Researcher: Near the end of the target chain sits a phenylalanine that seems to touch half the binder. The target is a glycosyltransferase family 2 protein from Streptococcus, possibly just one domain of it, and the binder is a 70-residue minibinder.
Target sequence: MKNELISIIVPIYNVENYLRMCLDSIQNQTYTNFECLLINDGSLDNSAEICREYAAKDSRFRYFEKENGGVSSARNLGIERSEGVYITFVDSDDWVEPDYLEVLYSTIVQEKADISVSTYKQFNTKENCWYLHSFQRGYESAFLKMMN
Starting binder: MKDLIFQEPNKENTGVLTKTKIDGKTYLTFKYKGEELEVPISEEPSSIRAILDRMLESPFGRFPFLVRLR
What does that phenylalanine do?

Modeller: It is the target's Phe143, on a helix, and the modelled binder surrounds it with Leu17, Leu28, Phe30, Leu37, Val39 and Phe60. Elsewhere, binder strands pair with target strands through their backbones. All of this is computed: each effect we discuss rests on how a structure prediction model scores the interface, not on a measurement, so real binding remains unknown.

Researcher: Start with helix 1 of the binder, where Ile48 lies against the target's Asp114. Would Ile48Lys disrupt binding to the target?

Modeller: Yes, binding is predicted to be disrupted, plainly though not drastically. Lys48 might be expected to attract Asp114 by charge, yet the model shows it making no steady contact. Binder Phe60 also leaves Ala142. The lost contact probably contributes. The running best is still the starting design.

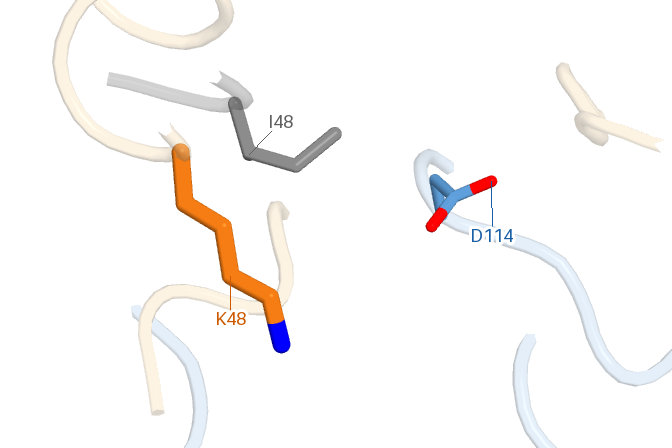
Ile48Lys on the binder, with the old side chain in gray, the new one in orange and the target's Asp114 in blue. In every panel, a dashed line is a polar contact in that particular model; the description keeps to bonds found in a majority of the models.

Researcher: What consequence does Pro59Val, in the loop after that helix, have for the binding of the binder to the target?

Modeller: Binding becomes much weaker, by prediction. Pro59 touches the target's Ala142, while Val59 touches Met146 instead. That local swap doesn't explain so large a drop. Losses elsewhere may matter more: binder Lys31 gives up its salt bridge with Glu111, and Leu17 its contact with Phe143. The mutation is not kept.

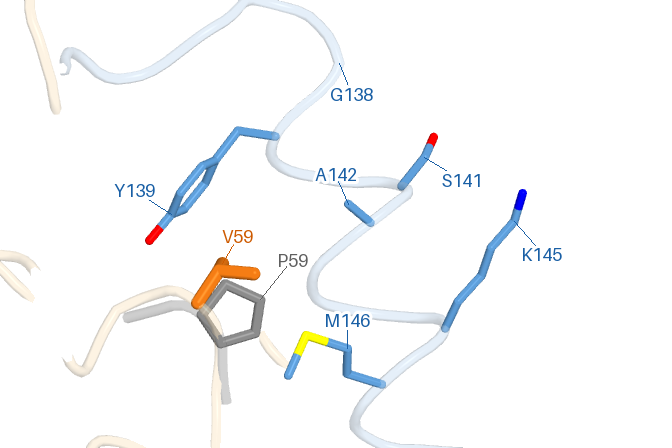
Pro59Val beside the target's Ala142, Lys145 and Met146.

Researcher: Back on helix 1, Met55 rests against the target's Ile115. Could Met55Asn weaken the interaction with the target?

Modeller: Yes, it likely weakens it, and by a large margin. Asn55 leaves Ile115 and only grazes Asn148. On the same helix, Arg49 loses its hydrogen bond to Asn76, and Leu56 loses Arg75 and Phe89. A plausible reason is that a polar side chain is a poor replacement for a greasy one against isoleucine. The running best is unchanged.

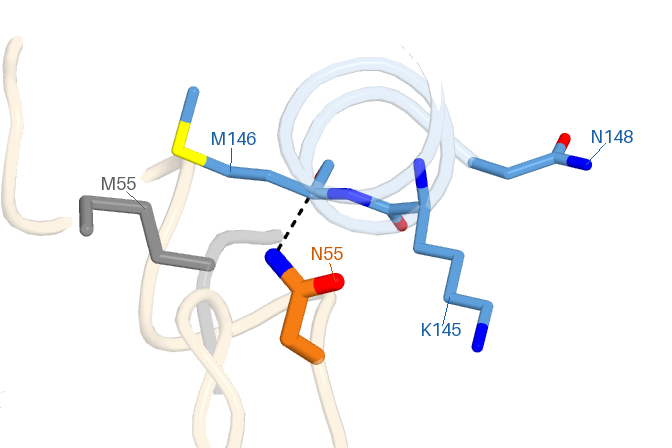
Met55Asn near the target's Lys145, Met146 and Asn148, with the old binder laid onto the new pose.

Researcher: Glu8 follows the binder's first strand, and its backbone pairs with that of the target's Thr119. What happens to binding if we go with Glu8Ser?

Modeller: It improves, according to the prediction. Ser8 keeps the backbone pairing and gains contacts with Glu97 and Lys121, including a hydrogen bond from its side chain to the backbone of Lys121. Nearby, binder Lys11 now meets Val103. Removing a negative charge close to the target's Glu97 may help. This mutant becomes the running best, so Ser8 is carried forward.

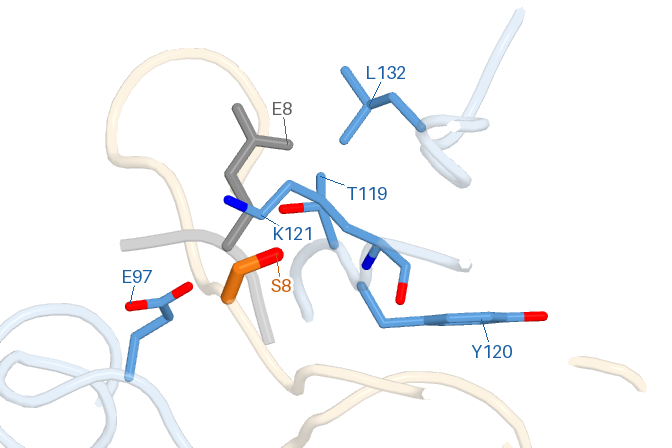
Glu8Ser among the target's Glu97, Thr119 and Lys121.

Researcher: Now a double mutant. Asp3, near the binder's start, hydrogen-bonds to the target's Gln122 and Thr125; Pro64, in a late loop, lies against Tyr100, Ser118, Thr119 and Tyr120. Does the Asp3Thr and Pro64Val variant hold on to the target more tightly?

Modeller: Seemingly not; its grip is predicted to loosen badly. Thr3 still touches Gln122 and Asn124 but makes no hydrogen bonds. Val64 keeps its backbone pairing with Ser118 and its contacts with both tyrosines, but loses the touch on Thr119. Binder Ile5 also stops pairing with Trp95. The lost polar contacts may contribute, but the two mutations can't be separated here. Neither is kept.

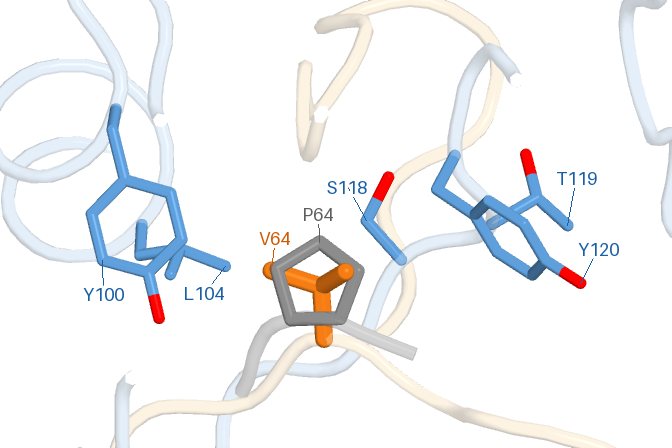
Pro64Val, from the double mutant, facing the target's Tyr100, Ser118, Thr119 and Tyr120.

Researcher: Val39 sits on the binder's fourth strand, against the target's Leu144 in the running best. Would Val39Tyr disrupt binding to the target?

Modeller: Yes, severe disruption is predicted, although the local contacts don't show why: Tyr39 keeps Leu144 and adds Glu140. The visible losses are distant, with Ser8 giving up its hydrogen bonds to Thr119 and Met1 its bond to Thr125. Tyrosine's extra bulk may be hard to fit here, but that is a guess. Val39 stays.

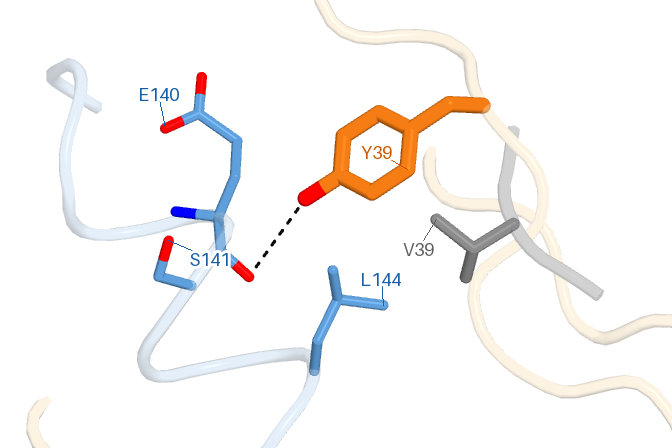
Val39Tyr beside the target's Glu140 and Leu144, with the old binder laid onto the new pose.

Researcher: Leu66, on the last binder strand, reaches the target's Ile6, Tyr86, Thr88, Leu104 and Tyr105. What consequence does Leu66Lys have for the binding of the binder to the target?

Modeller: Binding becomes far weaker in the prediction, and the model can no longer settle on where the binder sits, so there are no new contacts to interpret. The likely reason is charge: lysine is poorly suited to a mostly greasy, aromatic pocket. Leu66 stays in the running best.

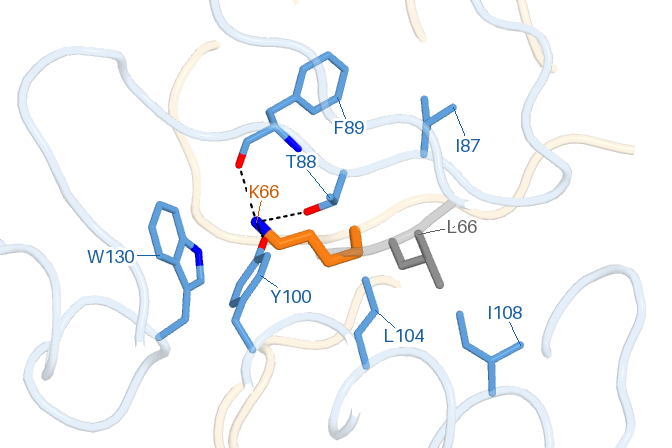
Leu66Lys in the region of the target's Thr88, Tyr100 and Leu104.

Researcher: Asn10, in the loop after strand 1, hydrogen-bonds through its backbone to the target's Ser118. Could Asn10Ser weaken the interaction with the target?

Modeller: Unlikely; predicted binding stays about the same. Ser10 keeps that hydrogen bond, and the only listed loss is Lys11's contact with Val103. Since the bond comes from the backbone, the side chain probably matters little. With no gain, the running best keeps Asn10.

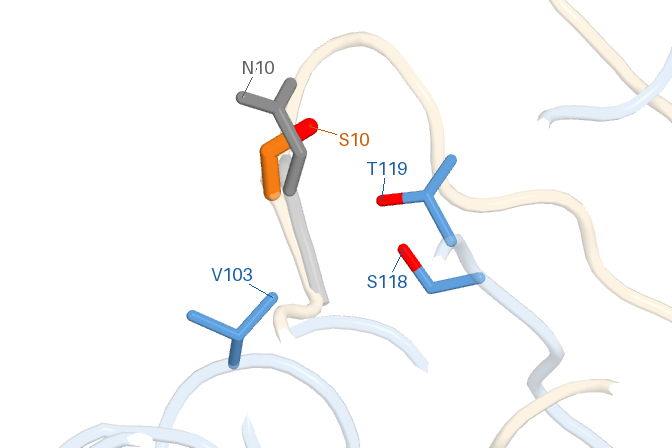
Asn10Ser near the target's Val103, Ser118 and Thr119.

Researcher: Another pair: Gln7, on strand 1, hydrogen-bonds to the target's Asp94 and touches Val96 and Tyr100, while Phe30, on strand 3, lies against Phe135. What happens to binding if we go with Gln7Ser and Phe30Tyr?

Modeller: Binding gets weaker, by prediction. Ser7 keeps its backbone pairing with Trp95 and Glu97 and its contacts with Val96 and Tyr100, but loses the bond to Asp94. Tyr30 stays against Phe135 and even adds a hydrogen bond to its backbone. The shorter Ser7 may be the costly part, though the pair doesn't prove it. Both mutations are dropped.

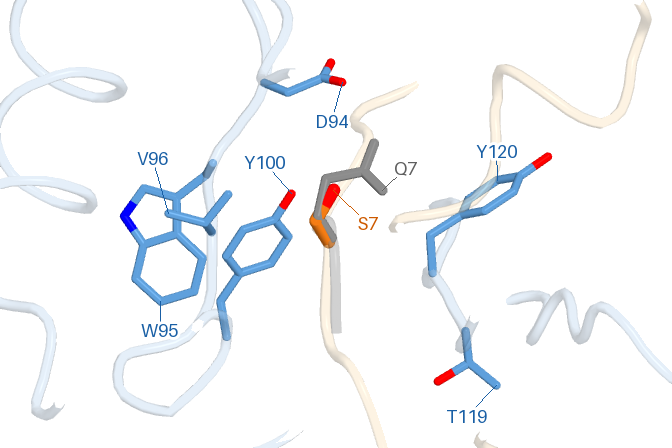
Gln7Ser, from the double mutant, near the target's Asp94, Trp95, Val96 and Tyr100.

Researcher: Arg54, on helix 1, touches the target's Met146 and hydrogen-bonds to the backbone of Met147. Does the Arg54Met variant hold on to the target more tightly?

Modeller: Seemingly not; its grip is expected to loosen a great deal. Met54 makes no steady contact with the target, and at the far end Asp3 loses its hydrogen bond to Gln122. Methionine's nonpolar side chain can't replace arginine's hydrogen bond, which probably accounts for part of the drop. Arg54 stays.

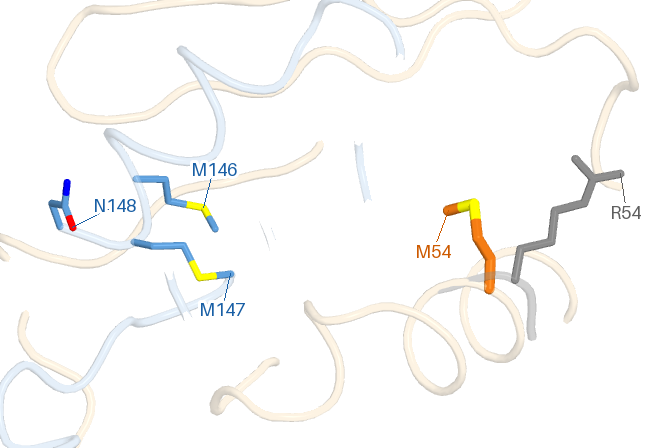
Arg54Met beside the target's Met146 and Met147.

Researcher: Would Asp3Ser together with Leu17Tyr disrupt binding to the target? Leu17 is on strand 2, against Ile115 and Phe143.

Modeller: Yes, strong disruption is predicted. Ser3 touches only Gln122. Tyr17 keeps its backbone pairing and both old neighbours, and adds Val117, so its own contacts look sound. Ser8, however, loses its hydrogen bonds to Thr119. The pair alone can't say which mutation is to blame, and the running best keeps Asp3 and Leu17.

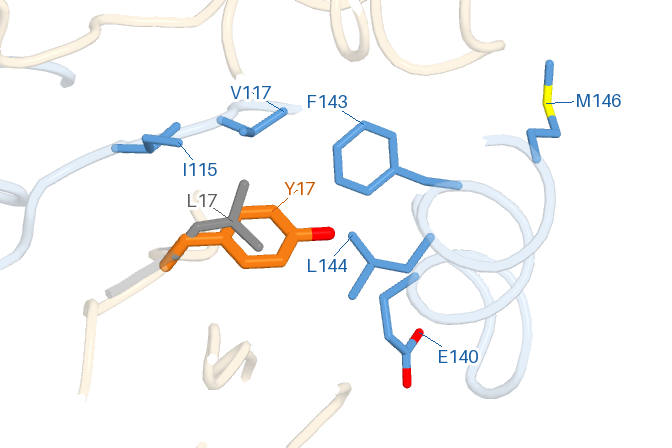
Leu17Tyr, from the double mutant, among the target's Ile115, Val117 and Phe143.

Researcher: Then take one alone. What consequence does Asp3Ser have for the binding of the binder to the target?

Modeller: Binding becomes weaker in the prediction, plainly but less than with the pair. Ser3 keeps a hydrogen bond to Gln122 but loses Thr125, Phe123 and Asn124, and Met1 loses its bond to Thr125. Serine is smaller and uncharged, which may limit its reach. So Asp3Ser is costly by itself, and Leu17Tyr probably adds to the harm. Asp3 stays.

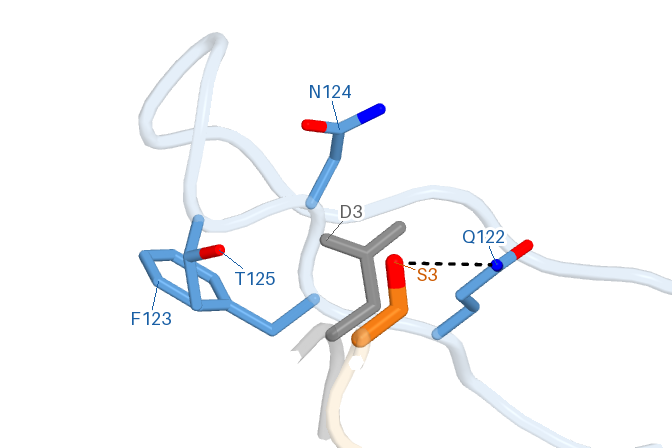
Asp3Ser near the target's Gln122, Phe123, Asn124 and Thr125.

Researcher: Could Met1Asp with Leu28Gly weaken the interaction with the target? Met1 bonds to Thr125 through its backbone, and Leu28, on strand 3, touches Phe143 and Met147.

Modeller: Yes, it likely weakens it. Asp1 merely brushes Thr125, and Gly28 has only slight contact with Leu144 and Met147. Glycine has no side chain to fill leucine's place, a likely cost, but Met1Asp may share the blame. The running best stands.

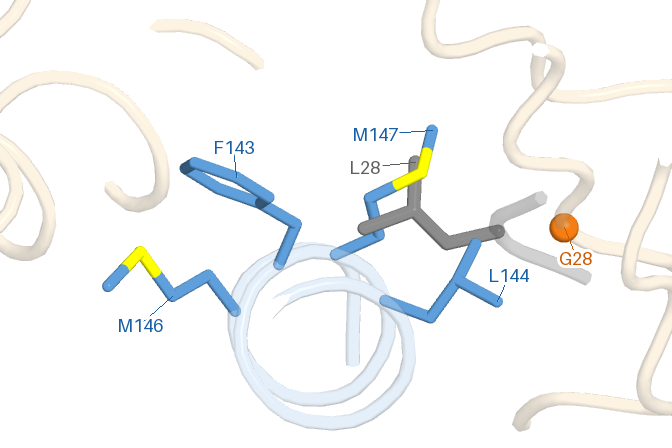
Leu28Gly, from the double mutant, facing the target's Phe143, Leu144 and Met147.

Researcher: Phe30 again, this time on its own. What happens to binding if we go with Phe30Leu?

Modeller: Binding gets much weaker, by prediction. Leu30 leaves Phe135 for Tyr139, and Asp3 loses its contacts with Gln122 and Phe123. Losing an aromatic ring opposite Phe135 is a reasonable explanation for some of it. Phe30 stays.

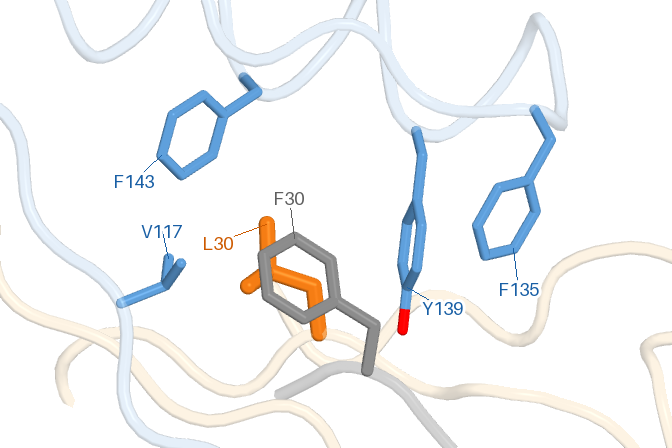
Phe30Leu between the target's Phe135 and Tyr139.

Researcher: Does the Gln7Leu and Pro45Glu variant hold on to the target more tightly? Pro45 is a loop residue with no steady contact.

Modeller: Seemingly yes, the prediction favors it. Leu7 gives up the bond to Asp94 but gains Val90, while keeping Val96, Tyr100 and the backbone pairing. Glu45 still touches nothing steadily. Leu7's greasy fit is the likelier source of the gain, though the two were never separated. Both mutations join Ser8 in the running best.

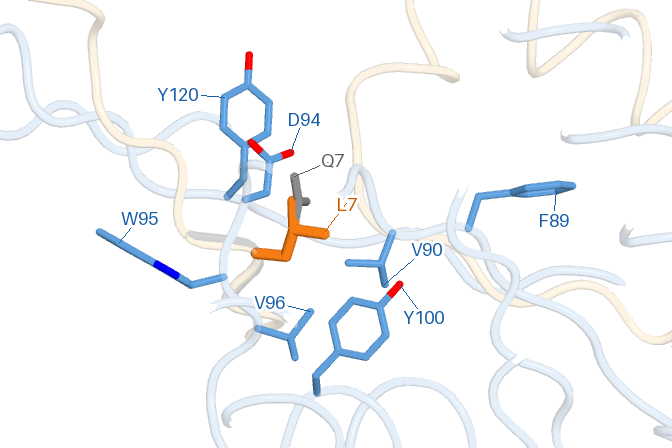
Gln7Leu, from the double mutant, among the target's Val90, Val96 and Tyr100.

Researcher: Leu4, on strand 1, touches the target's Trp95 and pairs with the backbone of Phe123. Would Leu4Trp disrupt binding to the target?

Modeller: No, predicted binding looks undisturbed. Trp4 keeps the pairing and trades Trp95 for Met21 and the side of Phe123. One greasy contact seems to replace another, so the running best keeps Leu4.

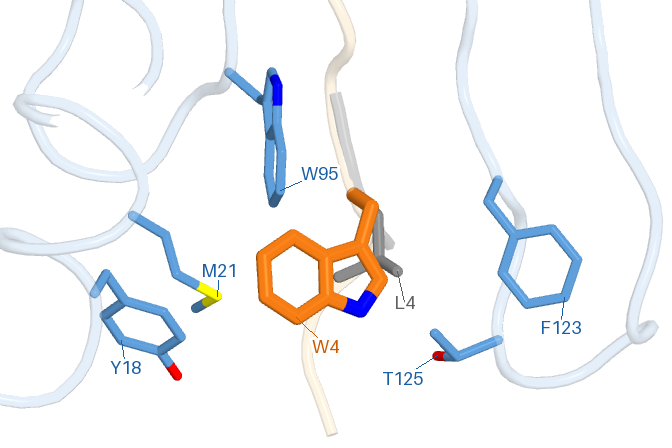
Leu4Trp near the target's Met21, Trp95 and Phe123.

Researcher: Which design ends up best overall?

Modeller: The one carrying Glu8Ser, Gln7Leu and Pro45Glu, predicted to bind far more strongly than the starting design.
Final binder: MKDLIFLSPNKENTGVLTKTKIDGKTYLTFKYKGEELEVPISEEESSIRAILDRMLESPFGRFPFLVRLR

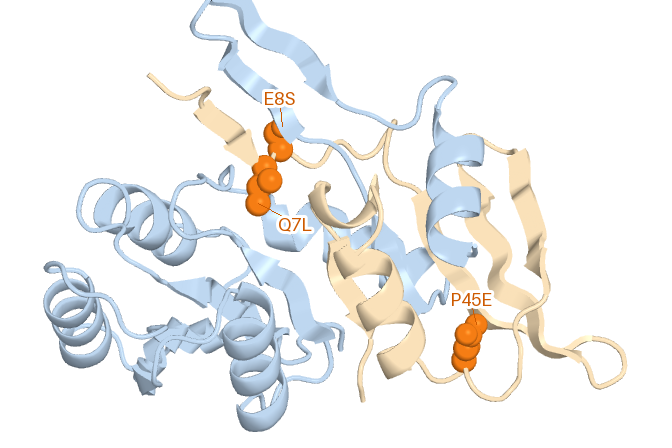
The whole final complex, with the target in pale blue, the binder in pale orange and the side chains changed from the start as orange spheres.

Researcher: So what does this target want from a binder?

Modeller: The predictions favor greasy side chains where the target is greasy. Leu66 fills its pocket and shouldn't become lysine; Met55 belongs against Ile115 and shouldn't become asparagine. Position 30 wants phenylalanine against Phe135, since leucine fares badly; tyrosine was tried only in a losing pair. Leucine looks good at position 7 near Val90, Val96 and Tyr100, with the doubt that Pro45Glu came along. Leu28 probably helps hold Phe143, but it too was tested only in a pair.

Polar groups matter at specific spots. Arg54 should keep its bond to the end of the target's helix, and Asp3 its bonds to Gln122 and Thr125. At position 8, small, neutral serine is favored over glutamate near Glu97.

Avoid lysine at position 48, despite nearby Asp114, as well as valine at 59 and tyrosine at 39, even though contacts explain those last two poorly. Positions 4 and 10 look tolerant of the one change tried at each, where the backbone bonds survive.